The target is a LytTR family DNA-binding domain-containing protein from Bacteroidota, possibly just one domain of it. Its sequence is: MIDTVIIDDEQAAQITLMRFLQMHCPNVNIVGTADGVEEGLKLLESKKADLVFLDIKMNDGTGFDLLKRLPEMNFKLVFTTAYDEYALKAFKYSAIDYLLKPIDPLELIDAVGKVEPKSTKKTNTAQSVDSMFELYKENKFDKIAIPSVDEFHFVRISEIIRCEASSNYTIIYLSTGKKIVAPKTLKEFEELLVSEGFFRVHQSHLINLSHIQQFMKTKNKIRMVDASEVEVSRRKKTLFMELINMRKL

The site is a mostly helical surface with an adjoining loop, and it meets two helices of a 90-residue minibinder. The starting binder is: GGRRPGETEDEREARIYARMHELRRRIEAYGVEFYGLFVDFYTRAAAAGLSGDTDPDAAAEEARILAYYDEAMVDHRAYRREIAELYDQL

A model of the two together, with the target as the first chain:
């Protein structure tokens, strides 16, 4: 049995998810529900869960706000949301899946199927978990998930050269030569990636500072390692120059 | 998804984005309607002290709501697939 908690501020979403779990996932045991960040924190403190379904956008905060306040995650995590733009952050918290509402029962079955009950691992879990956690920290997480309707693109942050705004979408240029088109605004990528060494040099351009090849001062242009050129807007030039000087002279 | 005769690249992208936006709107509209049906049904059942396991009329109503959800989900899968195909054209 997989002891499961549902944290979602929409009664309809809770009811629907509970019913689909009852119908399709007989190995799931729902041990509690909560309708927000504060109730969710209390519930997770009082109940030991193997699996948590966590809504991202709630009335009293986000699922990410909840996770930041947990001392540790001793459960498998599945995000749920009506909004496909939040999947980019899900990988950073090691979620095993990301479900869009209205929930597709087939995707729900697949998500629950990724949960490995303790008895099925057949290993010394305490030692194995600690070793995996240290390996994860030593290698630093460096992947993000870029959602689409039918799939996620797991991308190493180090492989992202730059992001470019295109109407309501963002084009992600990879060092592999591939491009990914995401249904996210450039601002959303900026918020996710600024802590990872990215800087918004223009209304249309967010660049990975680790992939700059040269800065052409007289032209206000940056050449990236893939030979692409990106303009630095006048408003961003001063802060960009400060960041370059801080990283190294 | 290729450019139509006389269409600029900006016009092509705008047309593709407009189609994707419409498909997302359809998905959202079905979600709102279905969640309303589920909440209404389970709220009434709870107030009446009913369980779908023990009341044939409640079970039949739930089955109709679930059949509607399954029908809508066929459309949602198609819409989500078309959105993914449109992304590949950008």
């Amino acid at each position: 049995m997989i002891d499961t908690v549902i944290i979602d501020d929409e009664q309809a979403a809770q009811i629907t998810l509970m019913r689909f779990l009852q119908m399709h996932c007989p190995n799931v045991n729902i041990v509690g529900t909560a309708d927000g960040v504060e109730e969710g924190l209390k519930l997770l403190e009082s109940k030991k869960a193997d699996l948590v379904f966590l809504d991202i956008k709630m009335n009293d905060g986000t699922g990410f706000d909840l996770l930041k306040r947990l001392p540790e995650m001793n459960f498998k995590l599945v995000f749920t949301t009506a909004y496909d733009e939040y999947a980019l952050k899900a990988f950073k918290y090691s979620a095993i899946d990301y479900l869009l509402k209205p929930i597709d029962p087939l995707e729900l079955i697949d998500a629950v199927g990724k949960v490995e009950p303790k008895s099925t691992k057949k290993t010394n879990t305490a030692q194995s978990v600690d070793s995996m956690f240290e390996l994860y920290k030593e290698n630093k997480f460096d992947k993000i998930a870029i959602p689409s309707v039918d799939e996620f693109h797991f991308v190493r942050i180090s492989e992202i050269i730059r992001c470019e705004a295109s109407s309501n979408y963002t084009i992600i240029y990879l060092s592999t030569g591939k491009k990914i088109v995401a249904p996210k605004t450039l601002k959303e990528f900026e918020e996710l990636l600024v802590s990872e060494g990215f800087f918004r040099v223009h209304q249309s351009h967010l660049i990975n500072l680790s992939h700059i090849q040269q800065f052409m001062k007289t032209k206000n242009k940056i050449r990236m390692v893939d030979a692409s050129e990106v303009e630095v807007s006048r408003r961003k030039k001063t802060l960009f120059m400060e960041l370059i000087n801080m990283r190294k002279l | 998804g290729g450019r139509r005769p006389g269409e600029t690249e900006d016009e092509r992208e705008a047309r593709i984005y407009a189609r994707m936006h419409e498909l997302r709107r359809r998905i959202e509209a079905y979600g709102v309607e279905f969640y309303g049906l589920f909440v209404d049904f389970y709220t009434r059942a709870a107030a009446a002290g009913l369980s779908g396991d023990t009341d044939p009329d409640a079970a039949a109503e739930e089955a109709r709501i679930l059949a509607y959800y399954d029908e809508a989900m066929v459309d949602h899968r198609a819409y989500r697939r078309e959105i993914a195909e449109l992304y590949d054209q950008l």

On the target, A12, I15, T16, F20 and M23 form a largely nonpolar strip beside loop residues P102 and I103, with the charged R19 and D104 close by. All structures and binding effects described here are computed, and none is measured by experiment. Every swap is in the binder, and each mutant is built on and compared with the best design so far.

As a result of Y69V and R80D, both in helix 2, predicted affinity decreases sharply. In the start, Y69 rests against target F20, P102 and P105 and hydrogen-bonds to the I103 backbone, while R80 bonds to the backbone of target P102. Neither new side chain can donate such a bond, a plausible cause, though the mutant cannot be placed reliably.

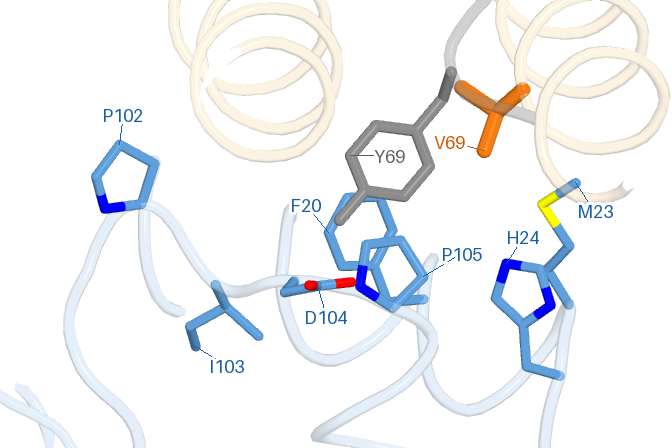
Y69V near target F20, P102, I103 and P105, with the old side chain gray, the new one orange and target residues blue. Dashes in these pictures mark polar contacts in a single prediction; some don't hold up in repeat predictions, and the text doesn't count them.

With F38G and R77K, the binder's modelled hold on the target loosens greatly. F38 in helix 1 had covered target T16, and R77 in helix 2 had paired with target D104. Lysine keeps the charge, whereas glycine removes a side chain and tends to destabilize helices. That makes F38G the likelier culprit, but there is no trustworthy structure to check.

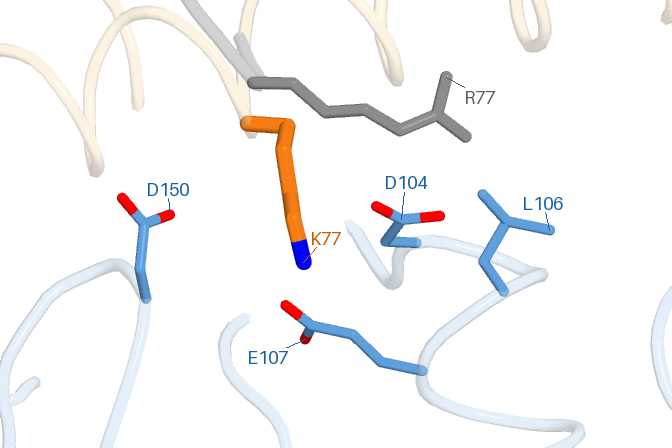
R77K laid onto the earlier pose, near target D104, L106 and E107.

In a word, the prediction for F34L with F38M is better, and by a wide margin. Both helix 1 phenylalanines had met target T16, F34 only faintly. Now L34 reaches target P102, and M38 spans target T16, R19 and F20. The binder resettles, and its Y35 gains a hydrogen bond to the target's I103 backbone. Slimmer, flexible side chains may fit more closely here. Both swaps carry forward.

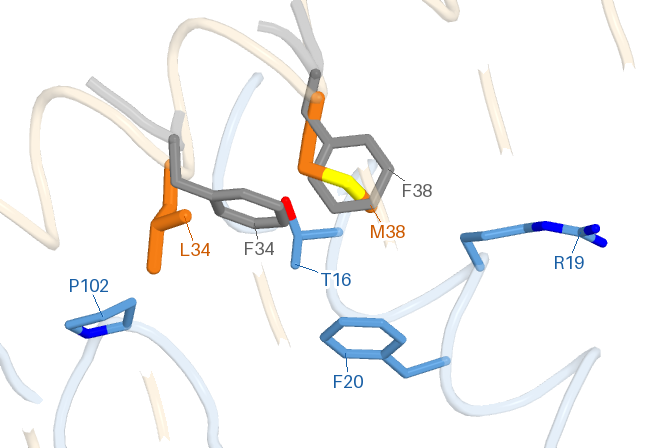
F38M and F34L beside target T16, R19, F20 and P102.

Computed affinity decreases as a result of Y17L and R24H in helix 1. Position 17 has no lasting contact either way, while H24 trades a salt bridge with target D84 for a hydrogen bond to target E85. The cost could come from either swap or from the accompanying change in pose.

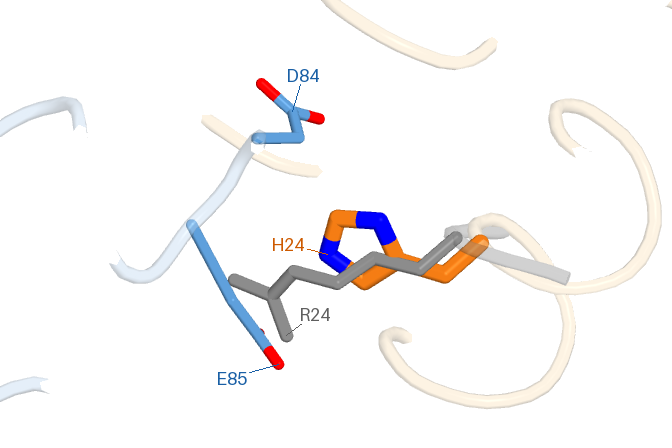
R24H beside target D84 and E85.

With R24I and Y87M, the predicted hold is essentially unchanged. I24 gives up the bridge to target D84 and leans on target Y83. Late in helix 2, M87 lies against target L88 and K89, where tyrosine only grazed K89, and binder D88 pairs with target K92. Gains may offset the loss, or the old bridge may matter little. Neither swap is kept.

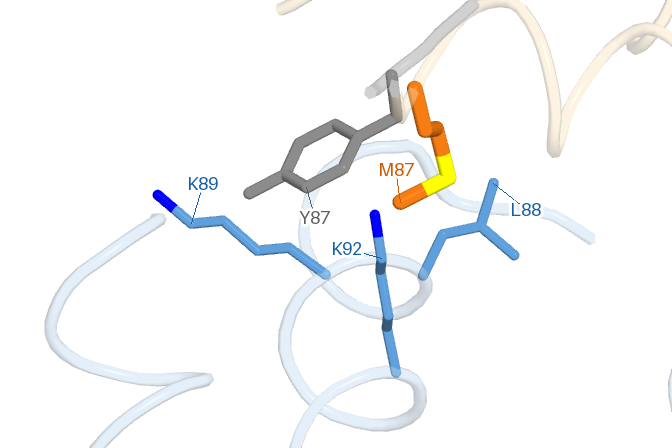
Y87M beside target L88, K89 and K92.

The one-word forecast for V39Y with G52P is better. Y39 in helix 1 meets the same target Q11, A12 and I15 as valine did, and P52, in a loop, just brushes target R19. As the binder adjusts, its D53 forms a salt bridge with that arginine and its L66 reaches target F20. Proline may steady the loop, though the two effects cannot be separated. This becomes the best design so far.

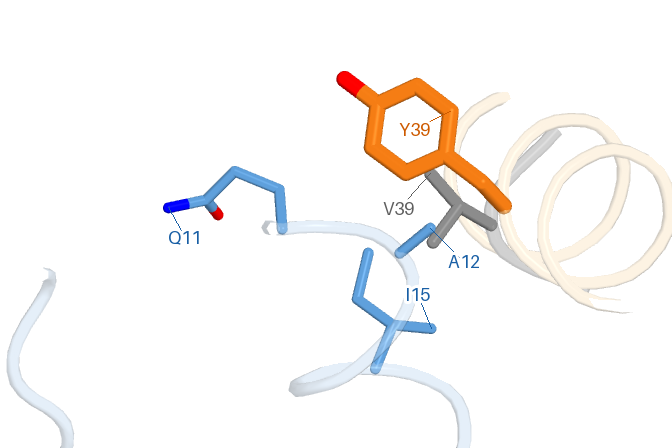
V39Y beside target Q11, A12 and I15.

After Y39S and Y42Q, expected affinity holds. S39 loses target Q11 but keeps A12 and I15, and Q42 lies along target I15 and R19 as tyrosine did. This stretch of helix 1 apparently does not need aromatic rings. The best design so far stands.

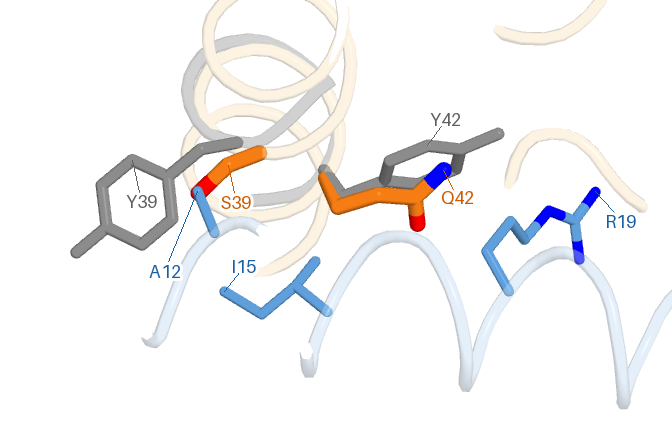
Y39S and Y42Q beside target A12, I15 and R19.

With R24Q and Y39L, the modelled grip stays about the same, and neither is adopted. Q24 replaces the bridge to target D84 with a hydrogen bond to the target's A82 backbone. L39 retains target Q11 and A12 but lets go of I15. Both positions look tolerant.

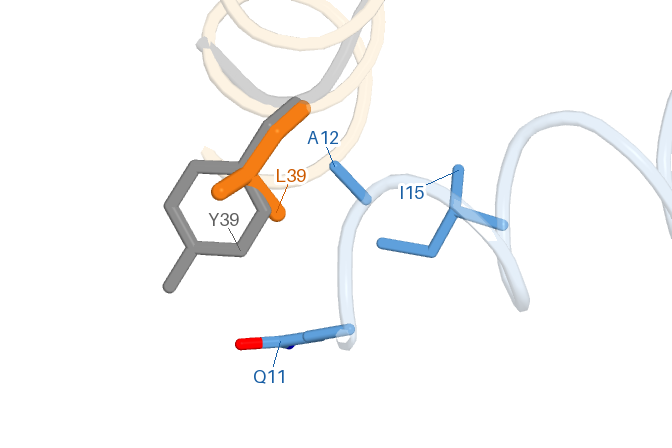
Y39L beside target Q11, A12 and I15.

Summed up in a word, Y39I with D53W is predicted to be worse. I39 keeps the tyrosine's partners, but W53 abandons the loop's salt bridge with target R19 and sits against target Q22. Binder M38 and L66 also come away from target F20. Given the tolerance at 39, losing the loop's negative charge seems the likelier cause.

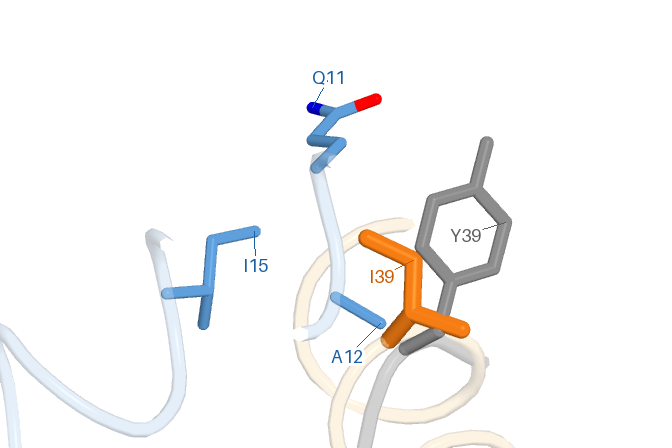
Y39I beside target Q11, A12 and I15.

As a result of G31Y and Y69L, computed affinity falls steeply. In helix 1, where glycine hardly reached target P102, Y31 contacts target K101 and P102 and hydrogen-bonds to target E10. L69, however, loses target T16, F20 and the I103 backbone, and binder Y35 loses its own bond to that backbone. The new contacts appear unable to make up for this.

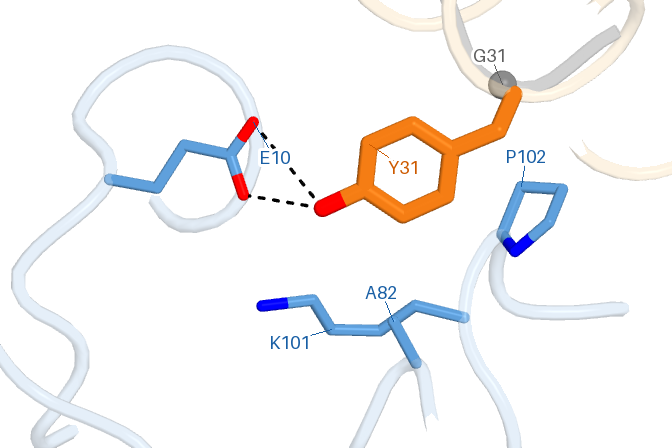
G31Y beside target E10, K101 and P102.

With E9W and Y17R, the expected hold is much as before. Early in helix 1, position 9 stays clear of the target. R17 forms a salt bridge with target E85 where tyrosine had no regular partner, and binder R24 joins it. Surface ion pairs often gain little over contact with water, which may apply here. The mutant is set aside.

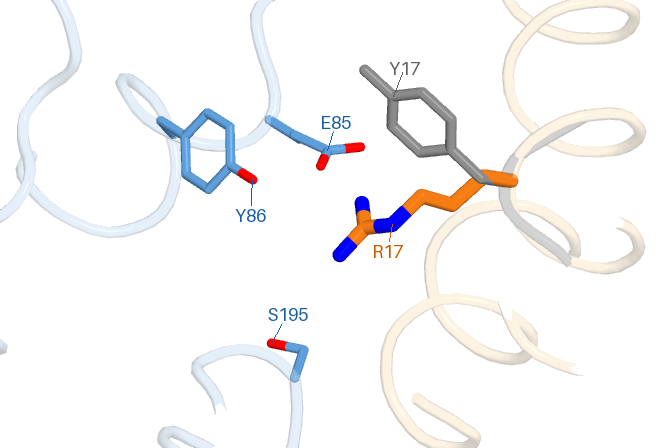
Y17R beside target E85, Y86 and S195.

For M38S with Y69I, the predicted verdict is worse, by a long way. S38 hydrogen-bonds to target T16 but falls short of F20, which methionine reached. I69 still touches target F20, yet loses T16 and the bond to the I103 backbone. Binder L34 also leaves target P102. Both shorter side chains probably leave the core underfilled.

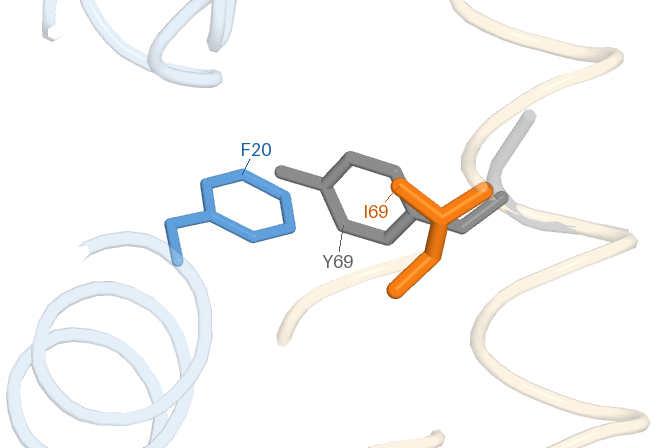
Y69I beside target F20.

Predicted affinity drops heavily as a result of Y35L and Y39I. L35 keeps target A12 and T16 but loses A13, K101, P102 and the hydrogen bond to the I103 backbone. I39 slips off target I15, as L39 did without evident harm. Suspicion therefore falls on position 35, where tyrosine links the target's helix and loop.

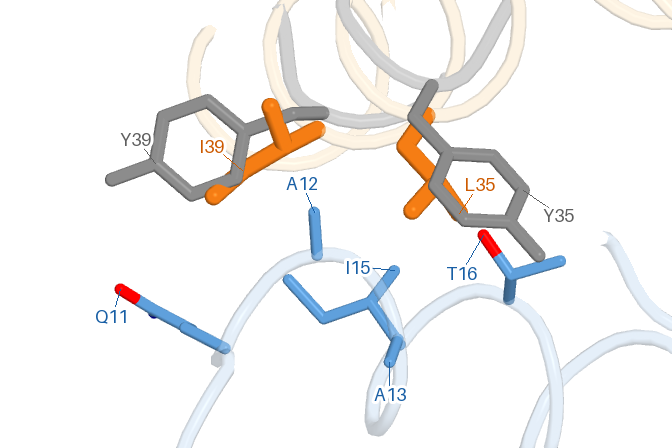
Y35L and Y39I beside target Q11, A12, A13, I15 and T16.

With R12K and Y42F, the computed hold scarcely changes, and neither swap is retained. Binder position 12 remains out of contact, and F42 covers target I15 and R19 just as tyrosine did. The hydroxyl at 42 seems dispensable.

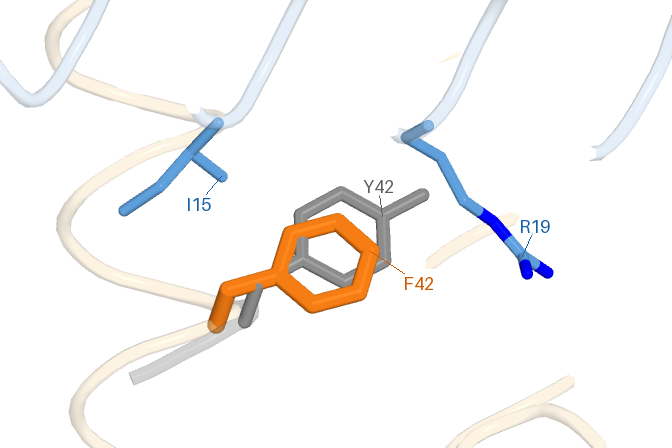
Y42F beside target I15 and R19.

If one word sums up the prediction for R24N with H76I, it is better. N24 leaves target D84 for Y83, while I76 in helix 2 offers target P102 a more hydrophobic neighbor than histidine. In the adjusted pose, binder Y17 and M20 reach target Y86 and E85 respectively, and binder R80 exchanges a bridge with target E107 for a bond to the target's L100 backbone. Either swap could be responsible, and both carry forward.

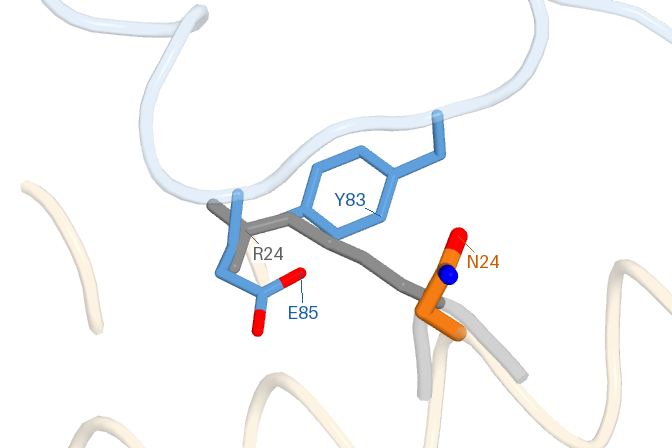
R24N beside target Y83 and E85.

As a result of Y69T and R77A, modelled affinity decreases greatly. T69 only skims target F20, losing T16 and the I103 backbone, and A77 cannot keep the salt bridge with target D104. Threonine has a hydroxyl, but presumably on too short a side chain to stand in for tyrosine. Each swap's share of the loss is unknown.

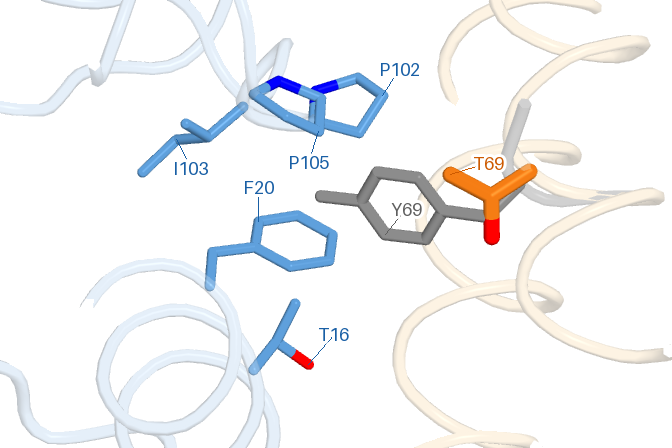
Y69T beside target T16, F20 and I103.

With E62L and Y69V, the predicted hold loosens severely. L62 drops a salt bridge from helix 2 to target R19, and V69 keeps only target F20 among the tyrosine's partners. The binder also moves, bringing its E13 near the like charge of target E190. Once again a large loss accompanies the removal of Y69.

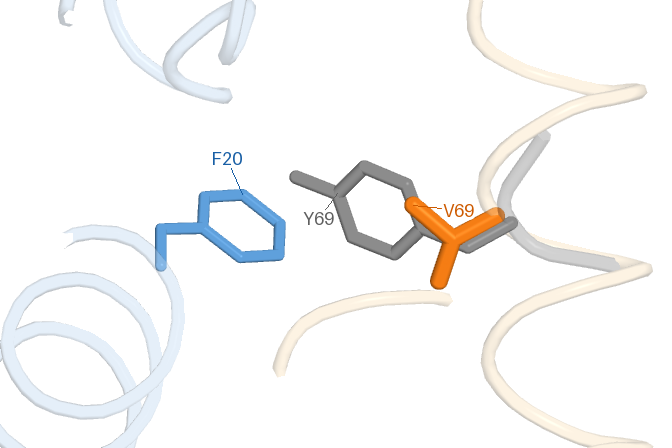
Y69V beside target F20.

In a word, H21R with G31H is computed to be neutral. H31 improves on glycine's faint contact, bonding to target E10 and resting on target K101 and P102. R21, though, gives up histidine's hydrogen bond to target E85 and its contact with target L192. These helix 1 changes may cancel, and neither is kept.

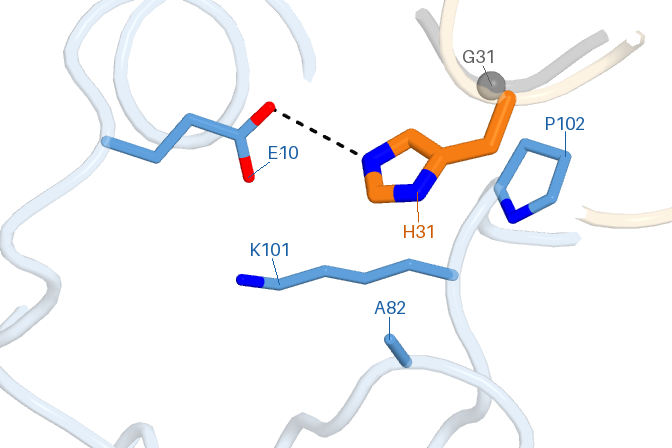
G31H beside target E10, K101 and P102.

The best design overall carries R24N, F34L, F38M, V39Y, G52P and H76I, and is predicted to bind far better than the start. Its sequence is: GGRRPGETEDEREARIYARMHELNRRIEAYGVELYGLMYDFYTRAAAAGLSPDTDPDAAAEEARILAYYDEAMVDIRAYRREIAELYDQL

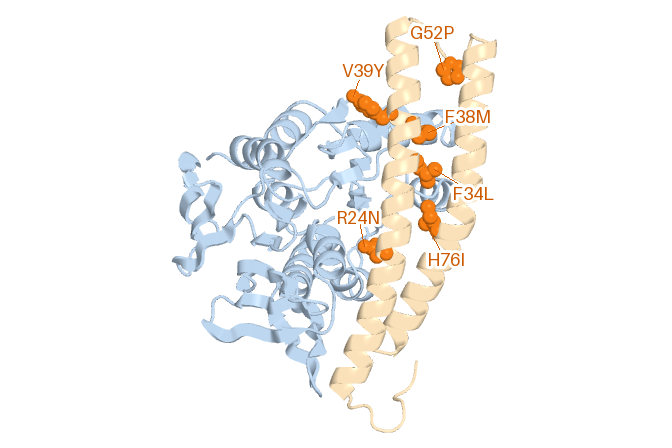
The final complex, with the target pale blue, the binder pale orange and side chains that differ from the start as orange spheres.

Above all, the predictions favor tyrosines at binder positions 35 and 69, each laying its ring against the target's helical strip while hydrogen-bonding to the target's I103 backbone. Around them they favor nonaromatic hydrophobic side chains: L34 and I76 against target P102, and M38 across target T16 and F20. At the rim, the favored design matches charges, with D53 and E62 facing target R19 and R77 facing target D104. It also has proline at 52 and a small, neutral N24 beside target Y83. Because the swaps come in pairs, each single-position preference is an inference.

Binder positions 39 and 42 appear to accept varied side chains, and added contacts from 31 or a salt bridge from 17 bring no net predicted gain in the pairs tried. The predictions argue against replacing Y35 or Y69 with shorter side chains, shrinking 38 to glycine or serine, and removing the charged partners of target R19 and D104.